Fitting an antibody to the helical face of HPr

A helical protein surface that mixes leucine, isoleucine and valine with serine, asparagine and lysine poses a double problem. A binder must cover the nonpolar side chains while compensating any polar group that it takes away from water. Here that surface belongs to the bacterial phosphocarrier protein HPr, and the binder is an antibody Fv. All structures and binding outcomes below are computed predictions, not laboratory measurements.

Target sequence: MAMAQREIELKNPSGLHARPASLFVAEANKFQSEIFLEAKGKRINAKSILGLLSLAIGQGTVIKIEAEGEDAEQAVTALCDLVASGFGE

Starting design: VH: QVQLVQSGAEVKKPGASVKVSCKAFGYTFTGYYMHWVRQAPGQGLEWVGWIYPGSGTAKYAQKFQGRVTMTRDTSISTAYMELSRLRSDDTAVYYCARVPLLFYLDVDNVWGQGTMVTVSS VL: DIQMTQSPSSVSASVGDRVTIACRASQDFSLLLNWYQQRPGKAPQLLIYAASNLGSGVPSRFSGSGSGTDFTLTINSLQPEDFATYYCQQELVDSSTFGGGTKLEIK

Predicted starting complex, target first:
């Protein structure tokens, strides 16, 4: 089973709230892989908007993105690119 | 022009299956979520699920889990929704739609013309 | 499960009136809430996305507001073409729920 992971810092003002959270979850759902986000000592399903919002991830938080599945590397790359883009903020 | 064209009306007996098609024109089919929404006669709108044609990933409303399958053929830009073990309360117009997902500012909504599926003894 | 409660279920109004339609979500999701207009025999058309943004080509007499669990659609100076059924929709990425609809009829 293919696995990929990468850490990245949220630099945009909203972090992963509201629109950034929605964009992140929508991007994750494009992939077949299981995708998880780790932050603040918790690990949640990155395809779940409720799980993501429960972490209240703000600007400056380092998150770890993990994916398991055939498209795992593509998924991690796409999500990190999205975070690096700043969500249009 | 962006357009979604659906297959024609279907009449089915209870217990049968139906497969509705939705052909996309005028945009990159694989780059956008495609939703399926139904409406029983005289009733409101009900979300059935979505497919992302680029990967084939799909998500279904809980009510339809185990009875609905959404697929696509990217070579002909066509999405499909198959509903099995039909009941009379599945009688509805079924729409495919490319609608805003979240905060997409420049994406216009596009709806297919609808496909009437009638389930009767 | 998300429940969407729309009120009123129907309203009679005259051309020129201001009409407000309410939508309440069973849970606080500060995410996409959309409004659709559906004329008889037609597919729905997007009016408002993300609570307050006008869809393409939508007249400015339509507006949306709200946050948390409580949202409103307002039509200022009602026009003859506005007599239709209106639906709210809570769109989460992993699920979607429509309100029951509000039928707007000419008085």
């Amino acid at each position: 089973m293919a696995m990929a992971q990468r850490e990245i810092e949220l630099k945009n003002p909203s972090g992963l709230h509201a629109r950034p959270a929605s964009l992140f979850v929508a991007e994750a759902n494009k992939f077949q892989s299981e995708i998880f986000l780790e932050a603040k000592g918790k690990r949640i399903n990155a395809k779940s908007i409720l799980g993501l919002l429960s972490l209240a991830i703000g600007q400056g938080t380092v998150i770890k993105i993990e994916a398991e599945g055939e498209d795992a590397e593509q998924a991690v790359t796409a999500l990190c690119d999205l975070v690096a883009s700043g969500f249009g903020e | 022009q962006v357009q979604l064209v659906q297959s024609g009306a279907e009449v089915k007996k209870p217990g049968a299956s139906v497969k509705v098609s939705c052909k996309a024109f005028g945009y990159t089919f694989t780059g956008y979520y495609m939703h399926w929404v139904r409406q029983a006669p005289g009733q409101g709108l009900e979300w059935v699920g979505w497919i992302y044609p680029g990967s084939g990933t799909a998500k279904y409303a809980q009510k339809f889990q185990g009875r609905v399958t959404m697929t696509r053929d990217t070579s002909i830009s066509t999405a499909y929704m198959e509903l099995s073990r039909l009941r009379s309360d599945d009688t509805a117009v079924y729409y495919c739609a490319r609608v805003p997902l979240l905060f997409y500012l420049d994406v216009d909504n596009v709806w297919g013309q609808g496909t009437m599926v009638t389930v009767s003894s | 499960d998300i429940q969407m409660t729309q009120s009123p279920s129907s309203v009679s109004a005259s051309v020129g009136d201001r009409v407000t339609i309410a939508c309440r979500a069973s849970q606080d999701f500060s995410l996409l809430l959309n409004w659709y207009q559906q004329r008889p025999g037609k597919a729905p058309q997007l009016l408002i996305y993300a609570a307050s943004n006008l869809g393409s080509g939508v007249p400015s007499r339509f507006s949306g507001s709200g946050s948390g669990t409580d949202f409103t659609l307002t039509i200022n100076s009602l026009q003859p073409e506005d007599f239709a059924t209106y639906y709210c929709q809570q769109e989460l990425v992993d699920s979607s729920t429509f309100g029951g609809g509000t039928k707007l009829e000419i008085k």

HC and LC mark the antibody's heavy and light chains, each numbered sequentially. Each step mutates the parent, meaning the best design so far.

Step 1 makes HC Y52G, and predicted binding is far weaker. In the parent, this CDR-H2 tyrosine lies against target K30; with glycine, the model cannot place the antibody reliably. The ring probably covers the lysine's hydrocarbon stem, and glycine may also loosen the loop.

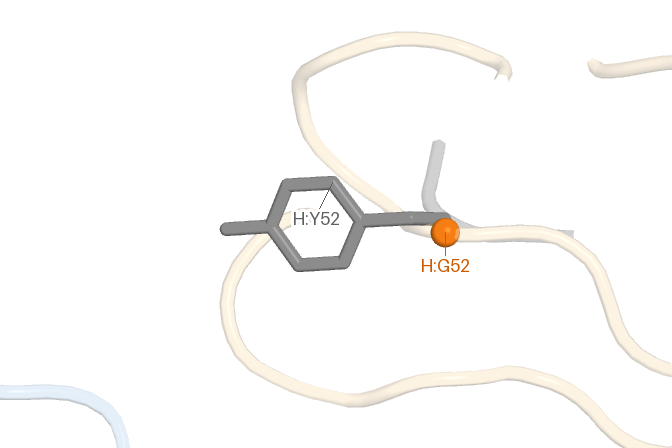
HC Y52G, with the parent overlaid on the new pose and no target residue near enough to draw; close-ups show old side chains gray, new ones orange and target residues blue. These views use one predicted model apiece and draw its polar contacts as dashes; the text goes by what most predictions agree on, which may be fewer bonds.

With HC W50Q in step 2, the design is much less likely to bind, by the model. The tryptophan rests against target N29, whereas the mutant has no dependable docking position. Glutamine could hydrogen bond to asparagine, but it apparently cannot replace a broad, rigid ring.

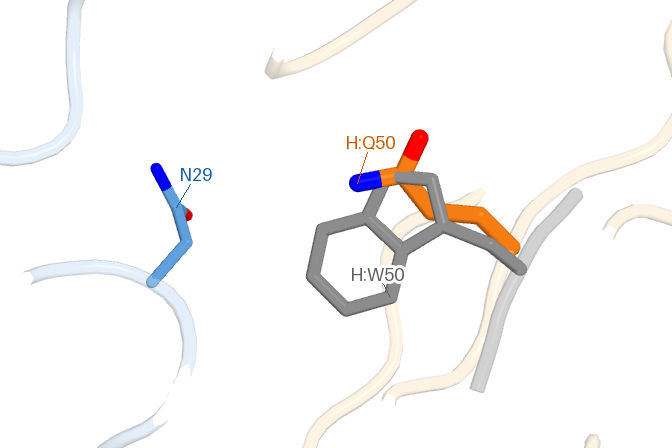
HC W50Q, shown with target N29.

Step 3 combines LC G55Q/V93L, and the modelled interaction gets stronger. LC position 55 makes no lasting target contact before or after. In CDR-L3, leucine meets target V25, A26 and N29, as valine does, but the pose shifts. HC Y33 gains contact with target N29, HC L102 reaches target V25, and the HC T57 hydrogen bond moves from the backbone of target N29 to that of K30. The longer leucine plausibly reseats the antibody, although neither mutation is tested alone. Both carry forward.

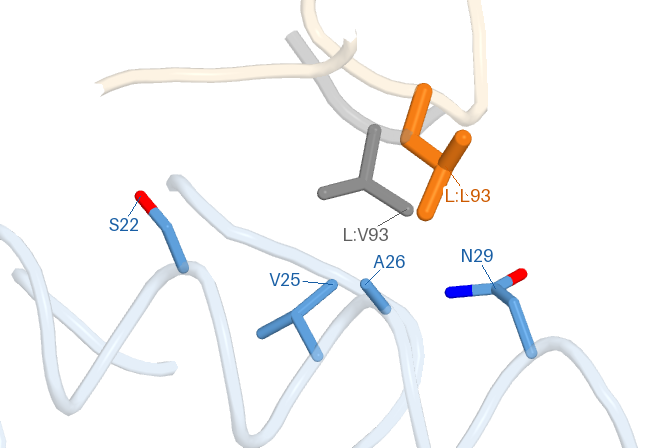
LC V93L beside target S22, V25, A26 and N29.

The HC L102I mutant of step 4 is predicted to bind more weakly. The parent's CDR-H3 leucine fits against target S22, V25 and I49, but isoleucine holds no consistent contact. Since these residues are isomers, shape is the likely cause: isoleucine branches closer to the backbone.

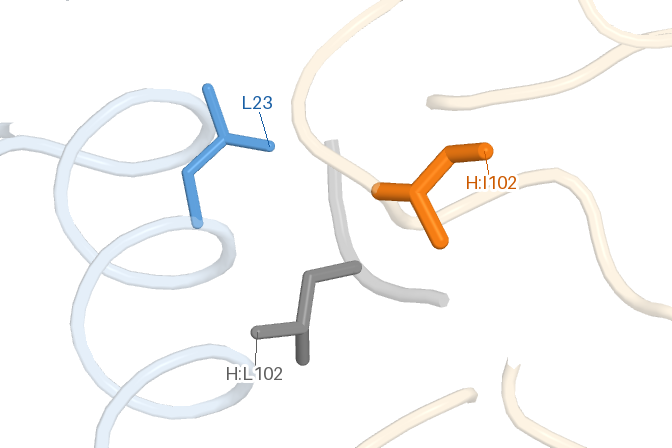
HC L102I and target L23, with the parent overlaid on the new pose.

Step 5 tries HC L102H, and predicted binding falls sharply. Histidine trades target S22, V25 and I49 for L23 as the pose shifts. HC Y33 loses target N29, LC L32 loses target I49, and the HC T57 hydrogen bond returns to the backbone of target N29. Taken with step 4, this suggests that the site needs both leucine's shape and its nonpolar character.

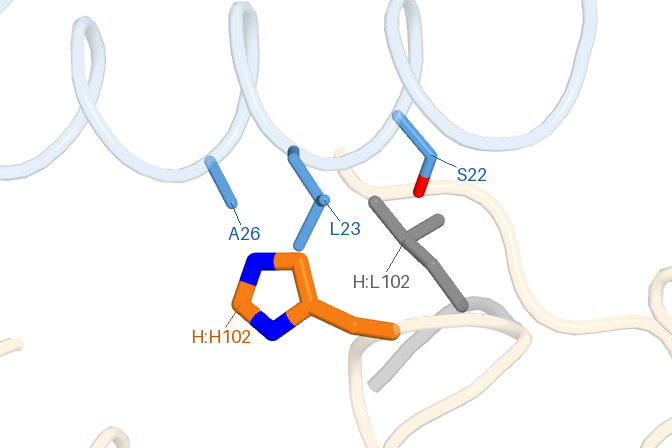
HC L102H with target S22, L23 and A26, the parent superimposed.

In step 6, LC L32N/L93F weakens the modelled interaction. Asparagine at LC 32 gives up leucine's contact with target I49, while phenylalanine at LC 93 still meets target V25, A26 and N29. HC F103 gains target S22, but HC L102 loses target S22 and V25. Either the lost nonpolar cover or crowding by the ring could be responsible.

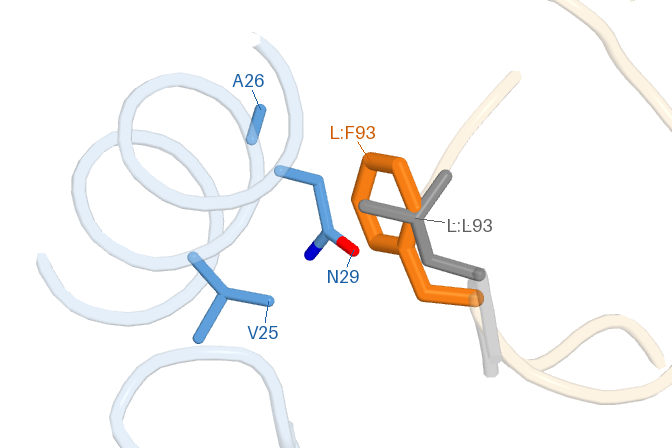
LC L93F against target V25, A26 and N29.

Step 7 introduces HC S55R with LC F29W, and the model finds binding far less likely. In the parent, the serine hydrogen bonds to the backbone of target K30, and the phenylalanine grazes target L50. The mutant yields no trustworthy arrangement. Both replacements are larger and may not fit, but their effects cannot be separated.

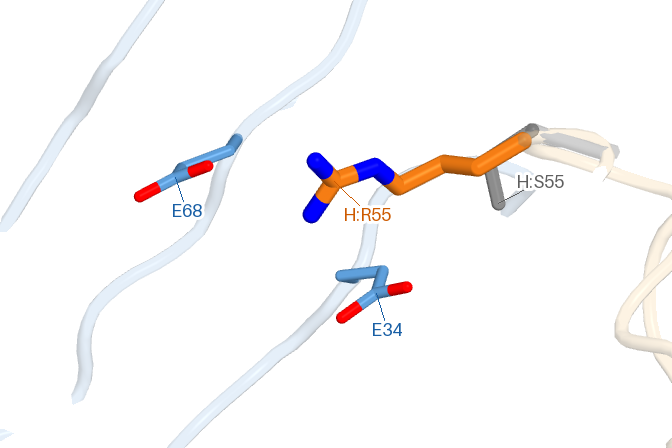
HC S55R with target E34 and E68, the parent overlaid on the new pose.

For HC W50T/S55Y, step 8, predicted binding is much weaker. The ring against target N29 and the serine bonded to the target K30 backbone are both replaced, and the placement becomes uncertain. Step 2 suggests that losing the tryptophan could suffice, so little can be concluded about the tyrosine.

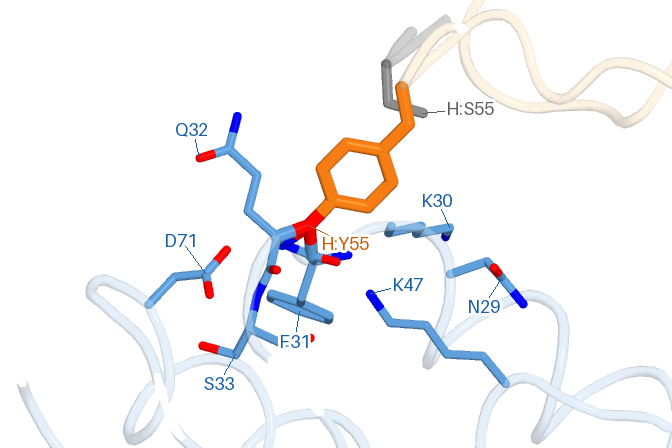
HC S55Y with target N29, K30, F31, Q32, S33, K47 and D71, the parent superimposed.

Step 9 makes HC P100L/F103G, giving a design predicted to bind far more weakly. The proline has no persistent target contact, the phenylalanine touches target A18, and the mutant cannot be docked with confidence. Proline restricts a backbone and glycine frees it, so this pair may disturb the shape of CDR-H3.

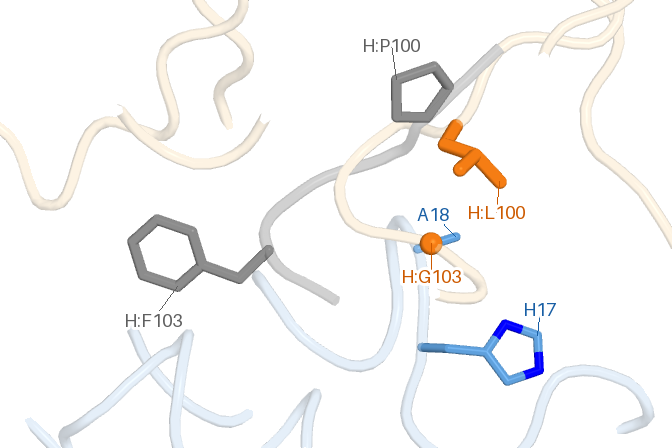
HC P100L/F103G with target H17 and A18, the parent overlaid on the new pose.

With LC F29I in step 10, the antibody is predicted to bind more tightly. This CDR-L1 position only brushes target L50 with either side chain, so the local contacts do not explain the gain. Elsewhere, HC Y52 acquires a hydrogen bond to target K30, perhaps through a subtle adjustment across the interface. This design becomes the parent.

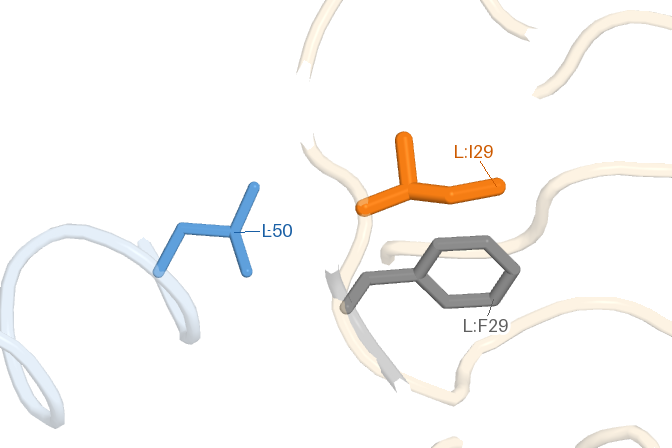
LC F29I next to target L50.

Step 11 applies LC I29F/N53F, and predicted binding is weaker. The restored phenylalanine sits more fully against target L50, while LC position 53 forms no regular contact either way. HC Y52 loses its hydrogen bond to target K30, and HC F103 loses target L53. The result is consistent with undoing step 10, though LC N53F may contribute. Closer contact at one position need not improve the whole interface.

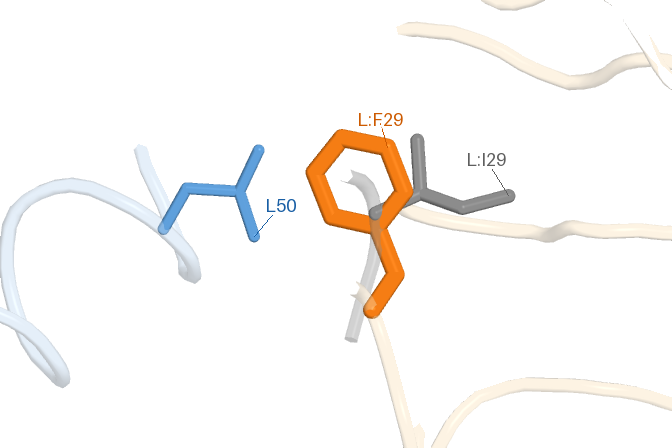
LC I29F next to target L50.

In step 12, HC L105M leaves predicted binding about the same. Leucine lies against target S22 and L23, whereas the more flexible methionine keeps no stable contact. HC Y33 gains packing against target A26, which may offset the loss. The parent is retained.

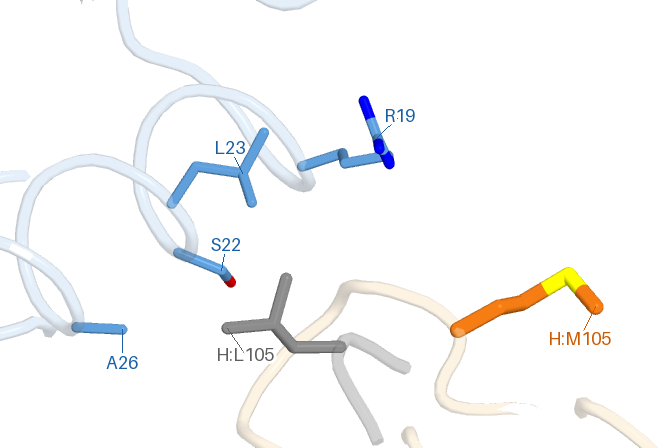
HC L105M with target R19, S22, L23 and A26.

Step 13 pairs HC T57V/F103G, and the modelled interaction is essentially unchanged in strength. Valine lacks threonine's hydrogen bond to the target K30 backbone, but keeps contact with that residue and adds target F31 and Q32. Glycine gives up phenylalanine's contacts with target A18, I49 and L53, along with its backbone hydrogen bond to target S22. HC Y33 again gains packing against target A26. Gains may balance losses, and the parent stays. Tolerance of glycine here casts suspicion on HC P100L in step 9, although the backgrounds differ.

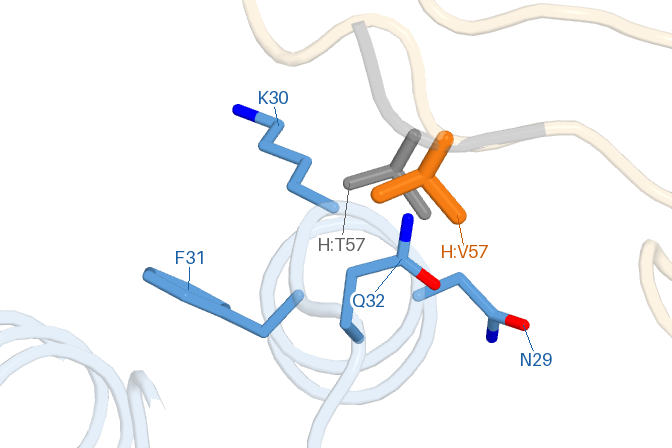
HC T57V beside target N29, K30, F31 and Q32.

HC T57E, in step 14, makes binding much less likely, by the model. Threonine touches target K30 and bonds to its backbone, but with glutamate no reliable complex emerges. A nearby lysine does not guarantee a salt bridge. Given valine's acceptance in step 13, glutamate's length and charge are likelier problems than the missing hydroxyl.

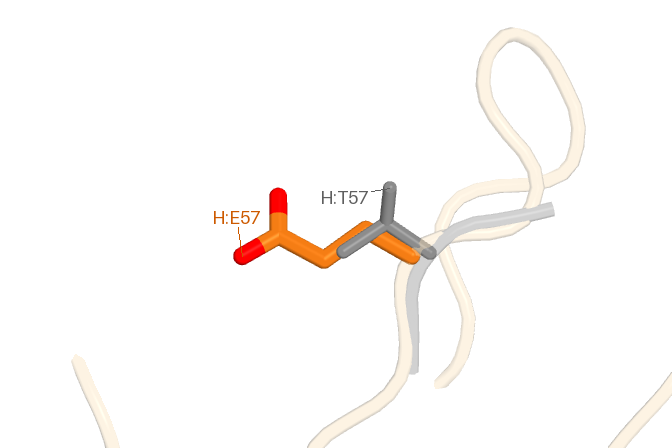
HC T57E, the parent superimposed, with no target residue close enough to show.

Step 15 makes LC L92F, and the modelled interaction gets far weaker. The CDR-L3 leucine nestles against target I49 and L50, while the mutant has no well-defined placement. Phenylalanine is also nonpolar, so its larger, flat ring probably does not fit.

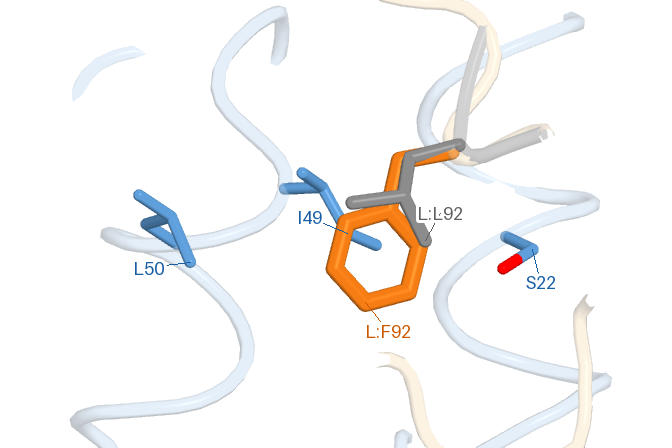
LC L92F with target S22, I49 and L50, the parent overlaid on the new pose.

With HC S55E in step 16, predicted binding drops steeply. Serine hydrogen bonds to the target K30 backbone, and with glutamate the model settles on no convincing pose. A carboxylate cannot donate a hydrogen bond to a backbone carbonyl. The arginine and tyrosine variants also fit a need for something small here, though both carry another mutation.

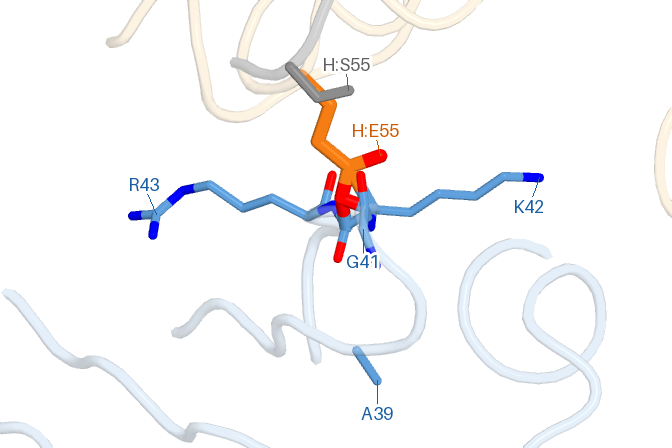
HC S55E with target A39, G41, K42 and R43, the parent superimposed.

The best design overall comes from step 10 and carries LC F29I/G55Q/V93L with an unchanged HC. Its predicted binding is far stronger than that of the starting design, and its interface is modelled with confidence.

Final design: VH: QVQLVQSGAEVKKPGASVKVSCKAFGYTFTGYYMHWVRQAPGQGLEWVGWIYPGSGTAKYAQKFQGRVTMTRDTSISTAYMELSRLRSDDTAVYYCARVPLLFYLDVDNVWGQGTMVTVSS VL: DIQMTQSPSSVSASVGDRVTIACRASQDISLLLNWYQQRPGKAPQLLIYAASNLQSGVPSRFSGSGSGTDFTLTINSLQPEDFATYYCQQELLDSSTFGGGTKLEIK

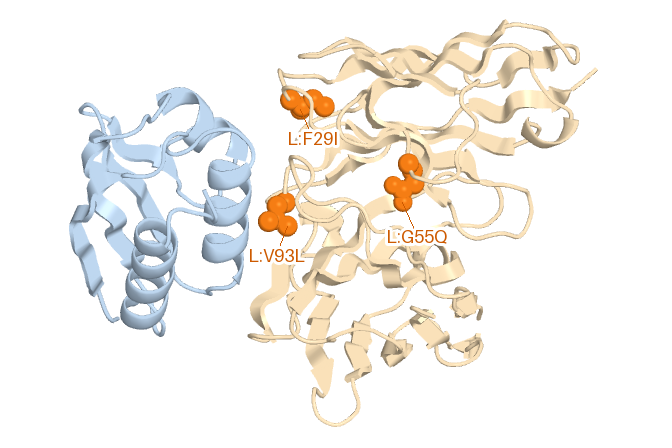
The whole final complex, with HPr pale blue, the antibody pale orange and side chains that differ from the start as orange spheres.

On this target, the predictions favor aromatic rings and compact polar residues around the helix end at target N29 and K30. HC W50 and Y52 supply rings whose replacement is costly, while HC Y33, never mutated, bonds to the backbone of target A26. HC S55 and T57 offer small hydroxyl side chains to the target K30 backbone, although valine at HC 57 is tolerated in one pairing.

Over the nonpolar patch, the predictions favor leucines: HC L102 against target S22, V25 and I49, LC L92 against target I49 and L50, and, on evidence from paired mutations, LC L32 at target I49 and LC L93 at target V25, A26 and N29. Isoleucine is preferred to phenylalanine at LC 29, while HC F103 and L105 appear more open to change. The changes to avoid, by the model, are removing the CDR-H2 rings, placing glutamate at HC 55 or 57, and swapping the closely fitted leucines for rings or, at HC 102, even for an isomer.